The target is a nitroreductase family deazaflavin-dependent oxidoreductase from the Terrabacteria group.

Target sequence: MRQLNRGVVGRYGRLGPPAGMVLLLTTRGRRSGLEHVTPLQYEEIDGVFYVGSARGARADWFRNLVADPHVRLQVGQRQVEAEAEPITDPRRIADFFELRLGRHPRMMRLLLRAEGLPAGFDRSDLEAFASGKAVVALRPGPAASAAGLQG

Starting minibinder: MEELREVASKFMSKKEVKQFLKDLEEAGNPPDTYGVFYVGFALAKKNGIKDEDMKELIKVAKKYLGPLVLAAILTQHGFEEYLEEVFKPNN

Predicted complex (target, then binder):
């Protein structure tokens, strides 16, 4: 496990997308009050962490952060307080997919083909694919003590 | 990675496995292990992998990926019902 930490960082950064790392998202269960930790693949863009939901708005972790948008992230060894912005607009989700395609073109095209997009897909196809998906922008805040203000 | 090819052949045709392996080589050589399984589980989802084959795929993936990375891949592809399988001890 310990040697895999360096190996995992090296492996995803070698020839795959360097922003394909995993973060640990901590949300508070709305009904239980207990914290739930969800490992998620993320992209970092201008200091903001983006995570996707294949189940869209139905994922429990997504519903938790809608109820309480003040979340914690573990990124590498750093603990980060963040404010979550849920994104369900297919146009914004498609913008995110285009950004990923630009950064990781071969891997993203392979992934999208595996998920059913035609090989010659256009923007309209991408927006249709994005329907029913969700993305969350996780913005690190200056106010680490702001965690729990909504609670 | 020979074990991944063997499991993949259980939920994809011979032609699809060949294309998958070709695409992975074009994405990187050697392929990034994270990327390999990320796409592998996407194909498993698309092709309606059977429960026993899914458990085998997870067992193979655990040899190459830490449990948190694998759990993230499963979550991304809507395989949340298998998350306990990732965190089960091998004993």
């Amino acid at each position: 496990m310990r040697q895999l930490n360096r190996g995992v960082v090296g492996r995803y950064g070698r020839l795959g997308p360097p922003a394909g790392m995993v973060l640990l998202l901590t949300t508070r269960g709305r009904r239980s009050g207990l914290e739930h930790v969800t490992p998620l693949q993320y992209e970092e863009i201008d200091g903001v962490f983006y995570v996707g939901s294949a189940r869209g708005a139905r994922a429990d972790w997504f519903r938790n952060l809608v109820a309480d948008p003040h979340v914690r992230l573990q990124v590498g060894q750093r603990q980060v307080e963040a404010e979550a912005e849920p994104i369900t607009d297919p146009r914004r989700i498609a913008d995110f997919f285009e950004l990923r395609l630009g950064r990781h073109p071969r891997m993203m095209r392979l992934l999208l083909r595996a998920e059913g997009l035609p090989a010659g897909f256009d923007r309209s196809d991408l927006e249709a694919f994005a329907s029913g998906k969700a993305v969350v922008a996780l913005r690190p805040g200056p106010a680490a003590s702001a965690a729990g203000l909504q609670g | 990675m020979e074990e991944l090819r063997e499991v993949a052949s259980k939920f994809m045709s011979k032609k699809e496995v060949k294309q998958f392996l070709k695409d992975l080589e074009e994405a990187g050589n050697p392929p990034d292990t994270y990327g390999v399984f990320y796409v592998g589980f996407a194909l498993a989802k698309k092709n309606g992998i059977k429960d026993e084959d899914m458990k085998e795929l997870i067992k193979v993936a655990k040899k190459y990926l830490g449990p948190l990375v694998l759990a993230a891949i499963l979550t991304q592809h809507g395989f949340e019902e298998y998350l306990e399988e990732v965190f089960k001890p091998n004993n």

All structures and binding outcomes here are computational predictions, not measurements.

## Step 1: Asp32

Does glutamate in place of the binder's Asp32 damage the interface?

Result: Yes, predicted binding suffers. Asp32, in helix 3, has no consistent target contact, and the glutamate variant cannot be placed reliably, so contacts do not explain the loss. The starting design stays.

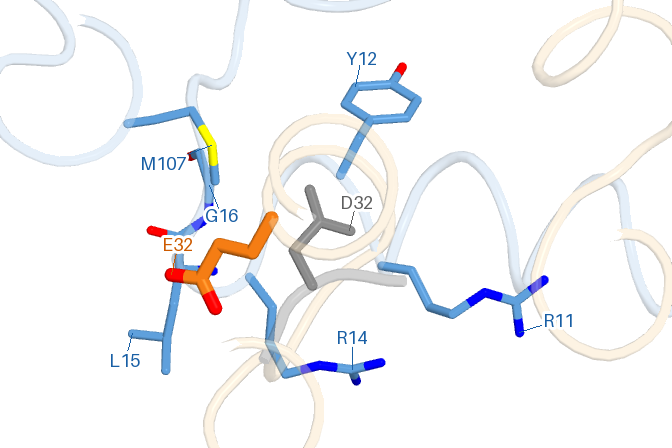
Glutamate (orange) in place of Asp32 (gray), overlaid on the earlier pose, with target residues including Arg11, Tyr12 and Met107 in blue. Dashes in these pictures mark polar contacts in a single prediction; the text counts only contacts that most of the models share.

## Step 2: Leu68 and Glu80

With tryptophan in place of Leu68 and tyrosine in place of Glu80, is the binder better, worse or the same?

Result: Far better, by prediction, and both are kept. In helix 5, Leu68 touched only target Leu24; the broad tryptophan ring also reaches Leu4, Tyr12, Gly16 and Pro17. In helix 6, Tyr80 replaces a salt bridge to target Arg55 with a hydrogen bond and rests against Arg2. The binder shifts, and its Gln76 hydrogen-bonds to the target backbone at Gly52 and Ala54. Burying more surface may help, but neither substitution can be credited alone.

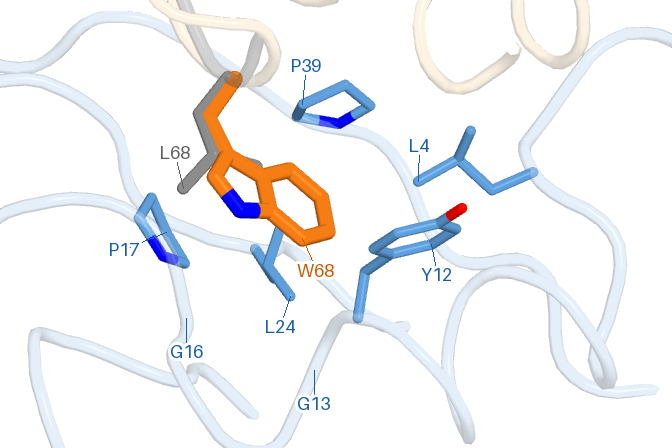
Tryptophan in place of Leu68, with the old binder overlaid on the new pose, near target Tyr12, Pro17 and Leu24.

## Step 3: Trp68 and Gln76

Leucine in place of Trp68, with glutamate in place of Gln76: gain, loss or wash?

Result: A large predicted loss, so neither is kept. No reliable binding arrangement emerges. Leucine lacks the ring that spanned several target residues, and glutamate cannot donate hydrogen bonds as glutamine can. Either could be responsible.

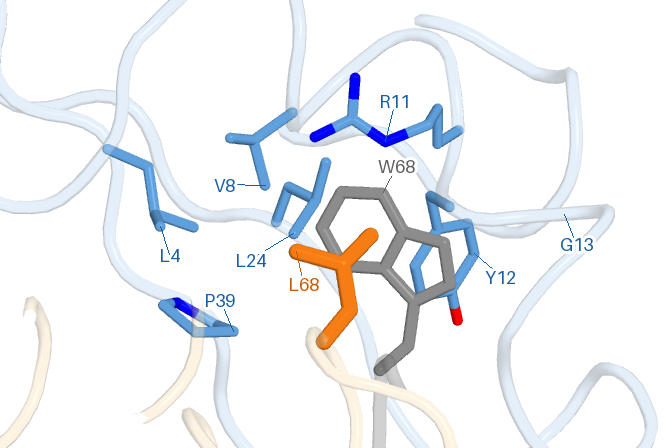
Leucine in place of Trp68, with target Leu4, Tyr12 and Leu24.

## Step 4: Tyr34

Does glutamine in place of Tyr34 improve binding?

Result: No, the prediction is roughly neutral. This helix 3 position loses its packing against target Met21 and Gln41 but keeps the Gln41 hydrogen bond and Met107 contact. Glutamine's long polar side chain seems an adequate stand-in. Tyr34 stays.

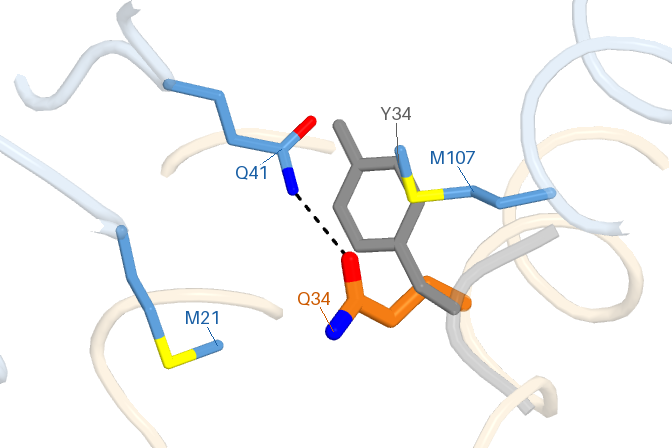
Glutamine in place of Tyr34, with target Met21, Gln41 and Met107.

## Step 5: Leu83

Does phenylalanine in place of Leu83 harm the interface?

Result: No, predicted binding benefits greatly, and Phe83 is kept. Its contacts from helix 6 move from target Gln3 and Leu4 to Asn5 and Pro39. Binder Trp68 trades target Leu4 for Pro18 and Val22, and binder Thr75 hydrogen-bonds to the target's Pro39 backbone. Aromatic rings pack well against proline, which may help seat this region.

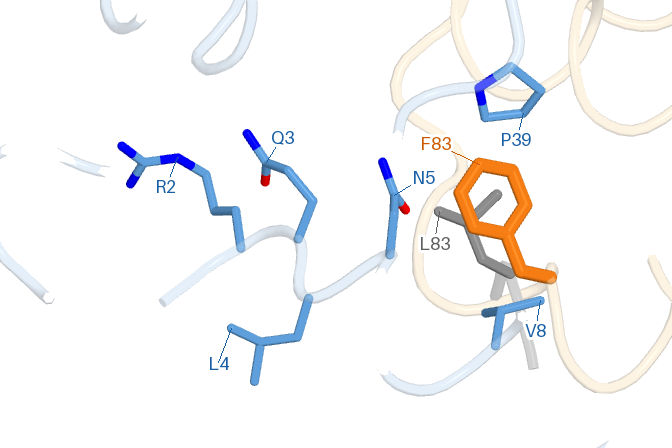
Phenylalanine in place of Leu83, with target Leu4, Asn5 and Pro39.

## Step 6: Tyr34

Is the variant with asparagine in place of Tyr34 better than the best design so far, worse or the same?

Result: Far worse in the prediction, so Tyr34 stays. Asparagine retains target Gln41 and Met107, as glutamine did, so those contacts do not explain the drop. The shorter side chain may force adjustments elsewhere: binder Thr75 loses its hydrogen bond, and binder Glu84 its salt bridge to target Arg11.

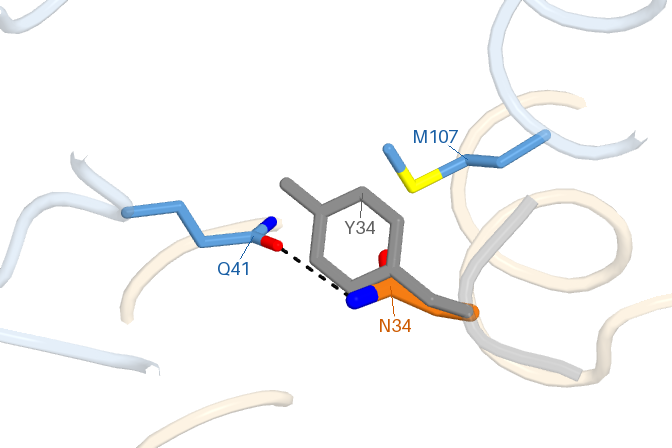
Asparagine in place of Tyr34, with target Gln41 and Met107.

## Step 7: Ala27

Is glutamate in place of Ala27 a gain, a loss or a wash?

Result: A predicted loss, so Ala27 stays. This loop position still touches target Leu110, and adds salt bridges to Arg109 and Arg113 and a backbone hydrogen bond with Arg106. However, binder Leu24, Asp32 and Trp68 each lose packing. Salt bridges compete with water and may not repay that cost.

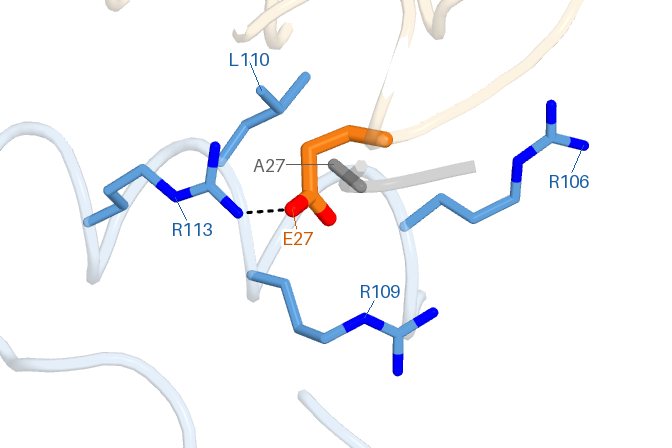
Glutamate in place of Ala27, with target Arg106, Arg109, Leu110 and Arg113.

## Step 8: Trp68

Does methionine in place of Trp68 strengthen binding?

Result: No, predicted binding worsens, and Trp68 stays. Methionine keeps target Val22 and Leu24 and exchanges Pro18 for Tyr12, Pro17 and Pro39. As in step 6, the polar links from binder Thr75 and Glu84 disappear, perhaps outweighing the added contacts.

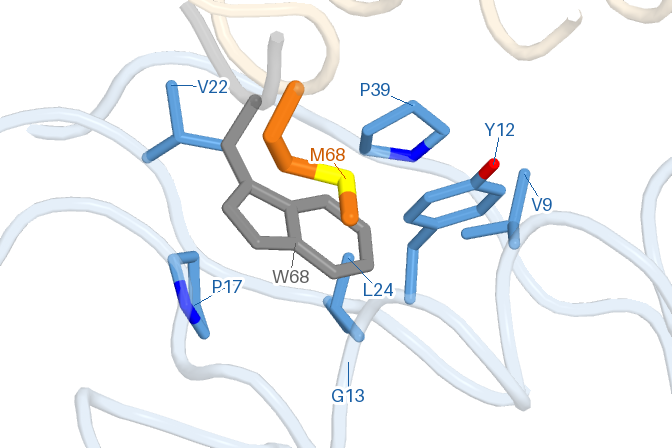
Methionine in place of Trp68, with target Tyr12, Val22, Leu24 and Pro39.

## Step 9: His77 and Phe87

Do leucine in place of His77 and tyrosine in place of Phe87 damage the interface?

Result: No, binding is expected to hold. Position 77, in helix 5, only grazes the target, at Arg55 before and Glu115 after. Position 87, in helix 6, stays aromatic and keeps target Tyr12, swapping Leu15 for Val8 in a seemingly even trade. Neither is kept.

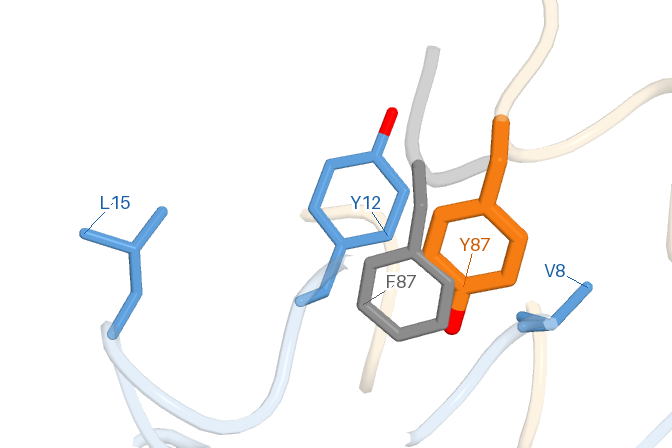
Tyrosine in place of Phe87, with target Val8, Tyr12 and Leu15.

## Step 10: Gln76 and Phe83

With glutamate in place of both Gln76 and Phe83, is binding better, worse or the same?

Result: Far worse, as modelled, and both are dropped. Glu76 keeps the hydrogen bond to target Ala54 but loses the one to Gly52. Glu83 gives up target Asn5 and Pro39 without finding a stable partner. Negative charge probably suits these sites poorly, though the two effects cannot be separated.

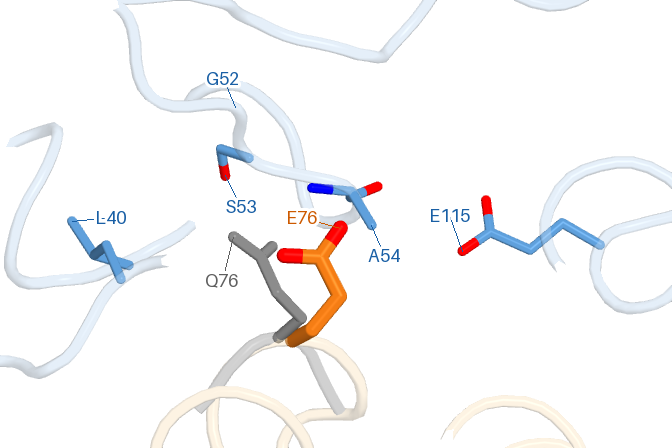
Glutamate in place of Gln76, with target Gly52, Ser53 and Ala54.

## Step 11: Val39

Leucine in place of Val39: gain, loss or wash?

Result: A predicted gain, and Leu39 is kept. Valine touched target Leu110, Leu111 and Ala114, whereas leucine touches only Ala114. Yet binder Tyr34 gains target Met21 and Leu111, while losing its Gln41 hydrogen bond, and binder Tyr38 gains target Ala114. The larger side chain may improve how helix 3 sits overall.

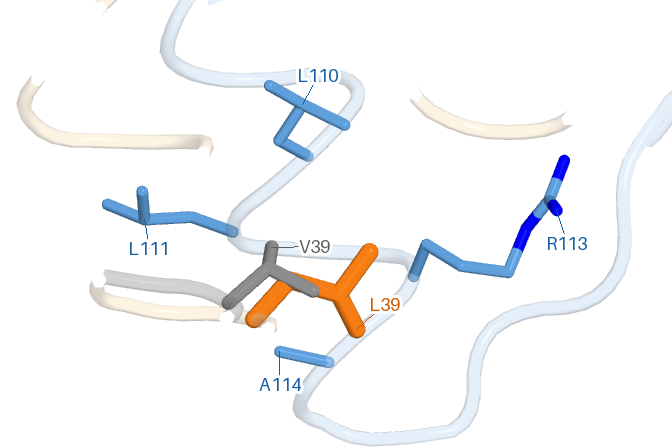
Leucine in place of Val39, with target Leu110, Leu111 and Ala114.

## Step 12: Asp32

Does leucine in place of Asp32 improve binding?

Result: No, predicted binding is about level. Both side chains lie against target Arg106 and Met107, suggesting that the charge is dispensable here. Asp32 stays.

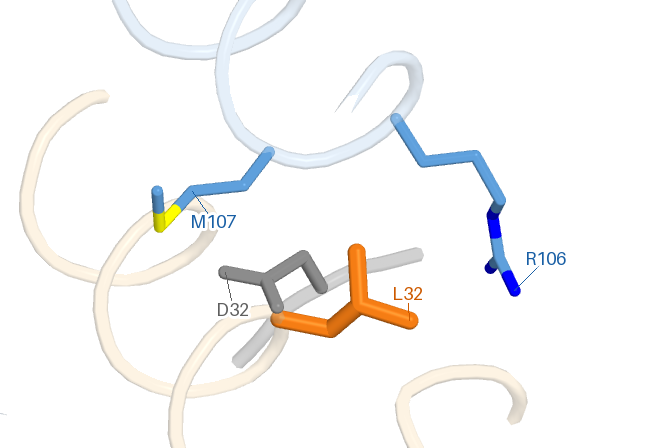
Leucine in place of Asp32, with target Arg106 and Met107.

## Step 13: Asp32

In the best design so far, does glutamate in place of Asp32 hurt the interface?

Result: No, binding is predicted to hold. Glutamate keeps target Arg106 but loses Met107. The same substitution was unfavorable in step 1, so its effect appears to depend on the surrounding design. Asp32 stays.

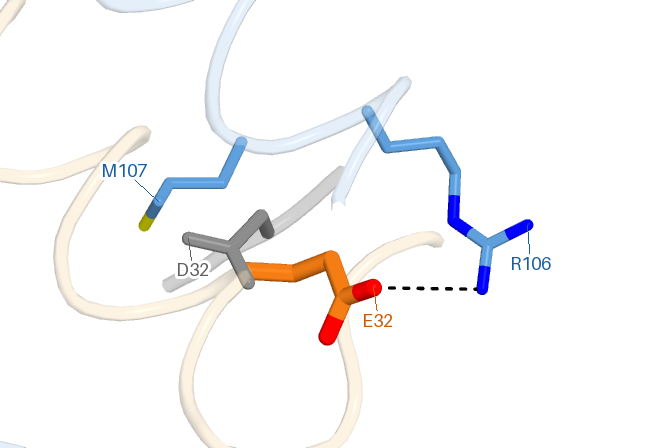
Glutamate in place of Asp32, with target Arg106 and Met107.

## Step 14: Pro31

Does tyrosine in place of Pro31 leave the binder better, worse or the same?

Result: Better, by prediction, and Tyr31 is kept. Proline made no lasting target contact from helix 3, whereas tyrosine reaches target Met21, His104 and Met107. Covering this largely nonpolar patch probably supplies the gain.

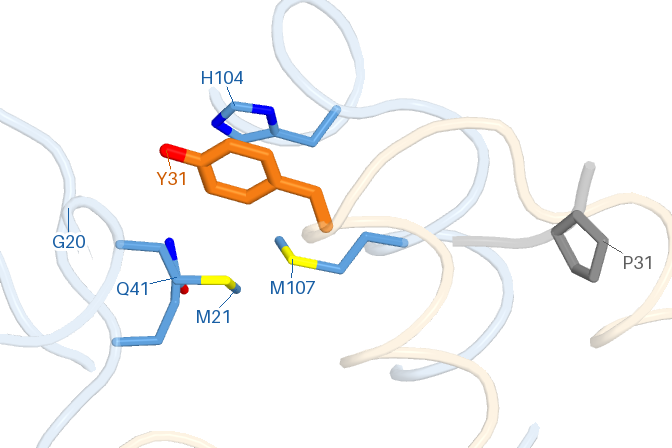
Tyrosine in place of Pro31, with the old binder overlaid on the new pose, near target Met21, His104 and Met107.

## Step 15: Tyr31

Is leucine in place of Tyr31 a gain, a loss or a wash?

Result: A predicted wash. Leucine covers the same target residues plus Gln41, suggesting that hydrophobic bulk suffices without a ring. Tyr31 stays.

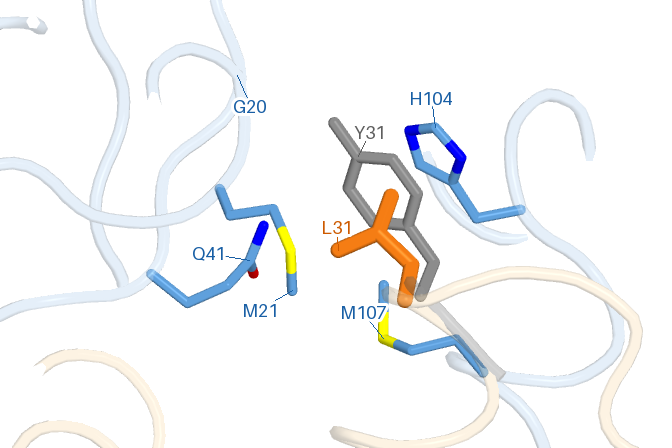
Leucine in place of Tyr31, with target Met21, Gln41, His104 and Met107.

## Step 16: Trp68

Does lysine in place of Trp68 improve binding?

Result: No, the computed effect is roughly neutral. Lysine loses target Pro18 and a hydrogen bond to the Gly16 backbone, but keeps Leu24 and adds Val22. Its long carbon chain may supply the packing, though why methionine fared worse in an earlier design is unclear. Trp68 stays.

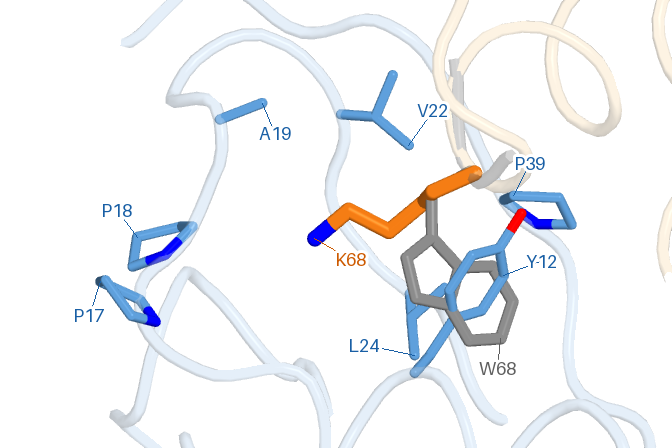
Lysine in place of Trp68, with target Pro18, Val22 and Leu24.

## What the predictions favor

The best design overall comes from step 14 and carries Tyr31, Leu39, Trp68, Tyr80 and Phe83. Its predicted binding is far better than the starting design's, and its interface is modelled with confidence.

Final sequence: MEELREVASKFMSKKEVKQFLKDLEEAGNPYDTYGVFYLGFALAKKNGIKDEDMKELIKVAKKYLGPWVLAAILTQHGFYEYFEEVFKPNN

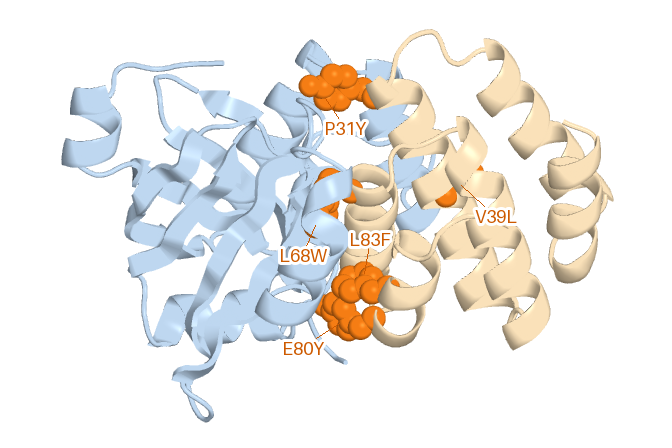
The final complex, with the target pale blue, the binder pale orange and side chains that differ from the start as orange spheres.

The predictions favor broad nonpolar packing. Binder helix 3 does best with tyrosine or leucine at 31 against target Met21 and Met107, tyrosine at 34 (glutamine is tolerated), and leucine at 39 against target Ala114. Helices 5 and 6 do best with tryptophan or lysine at 68 against target Leu24, phenylalanine at 83, and glutamine at 76 bonding to the target backbone. Binder Tyr80 belongs to this arrangement, although neither it nor Gln76 is tested alone.

The predictions disfavor asparagine at binder position 34, methionine at 68, glutamate at 27, and both combinations containing glutamate at 76. Added contacts or salt bridges are no assurance of a gain when interactions elsewhere are lost.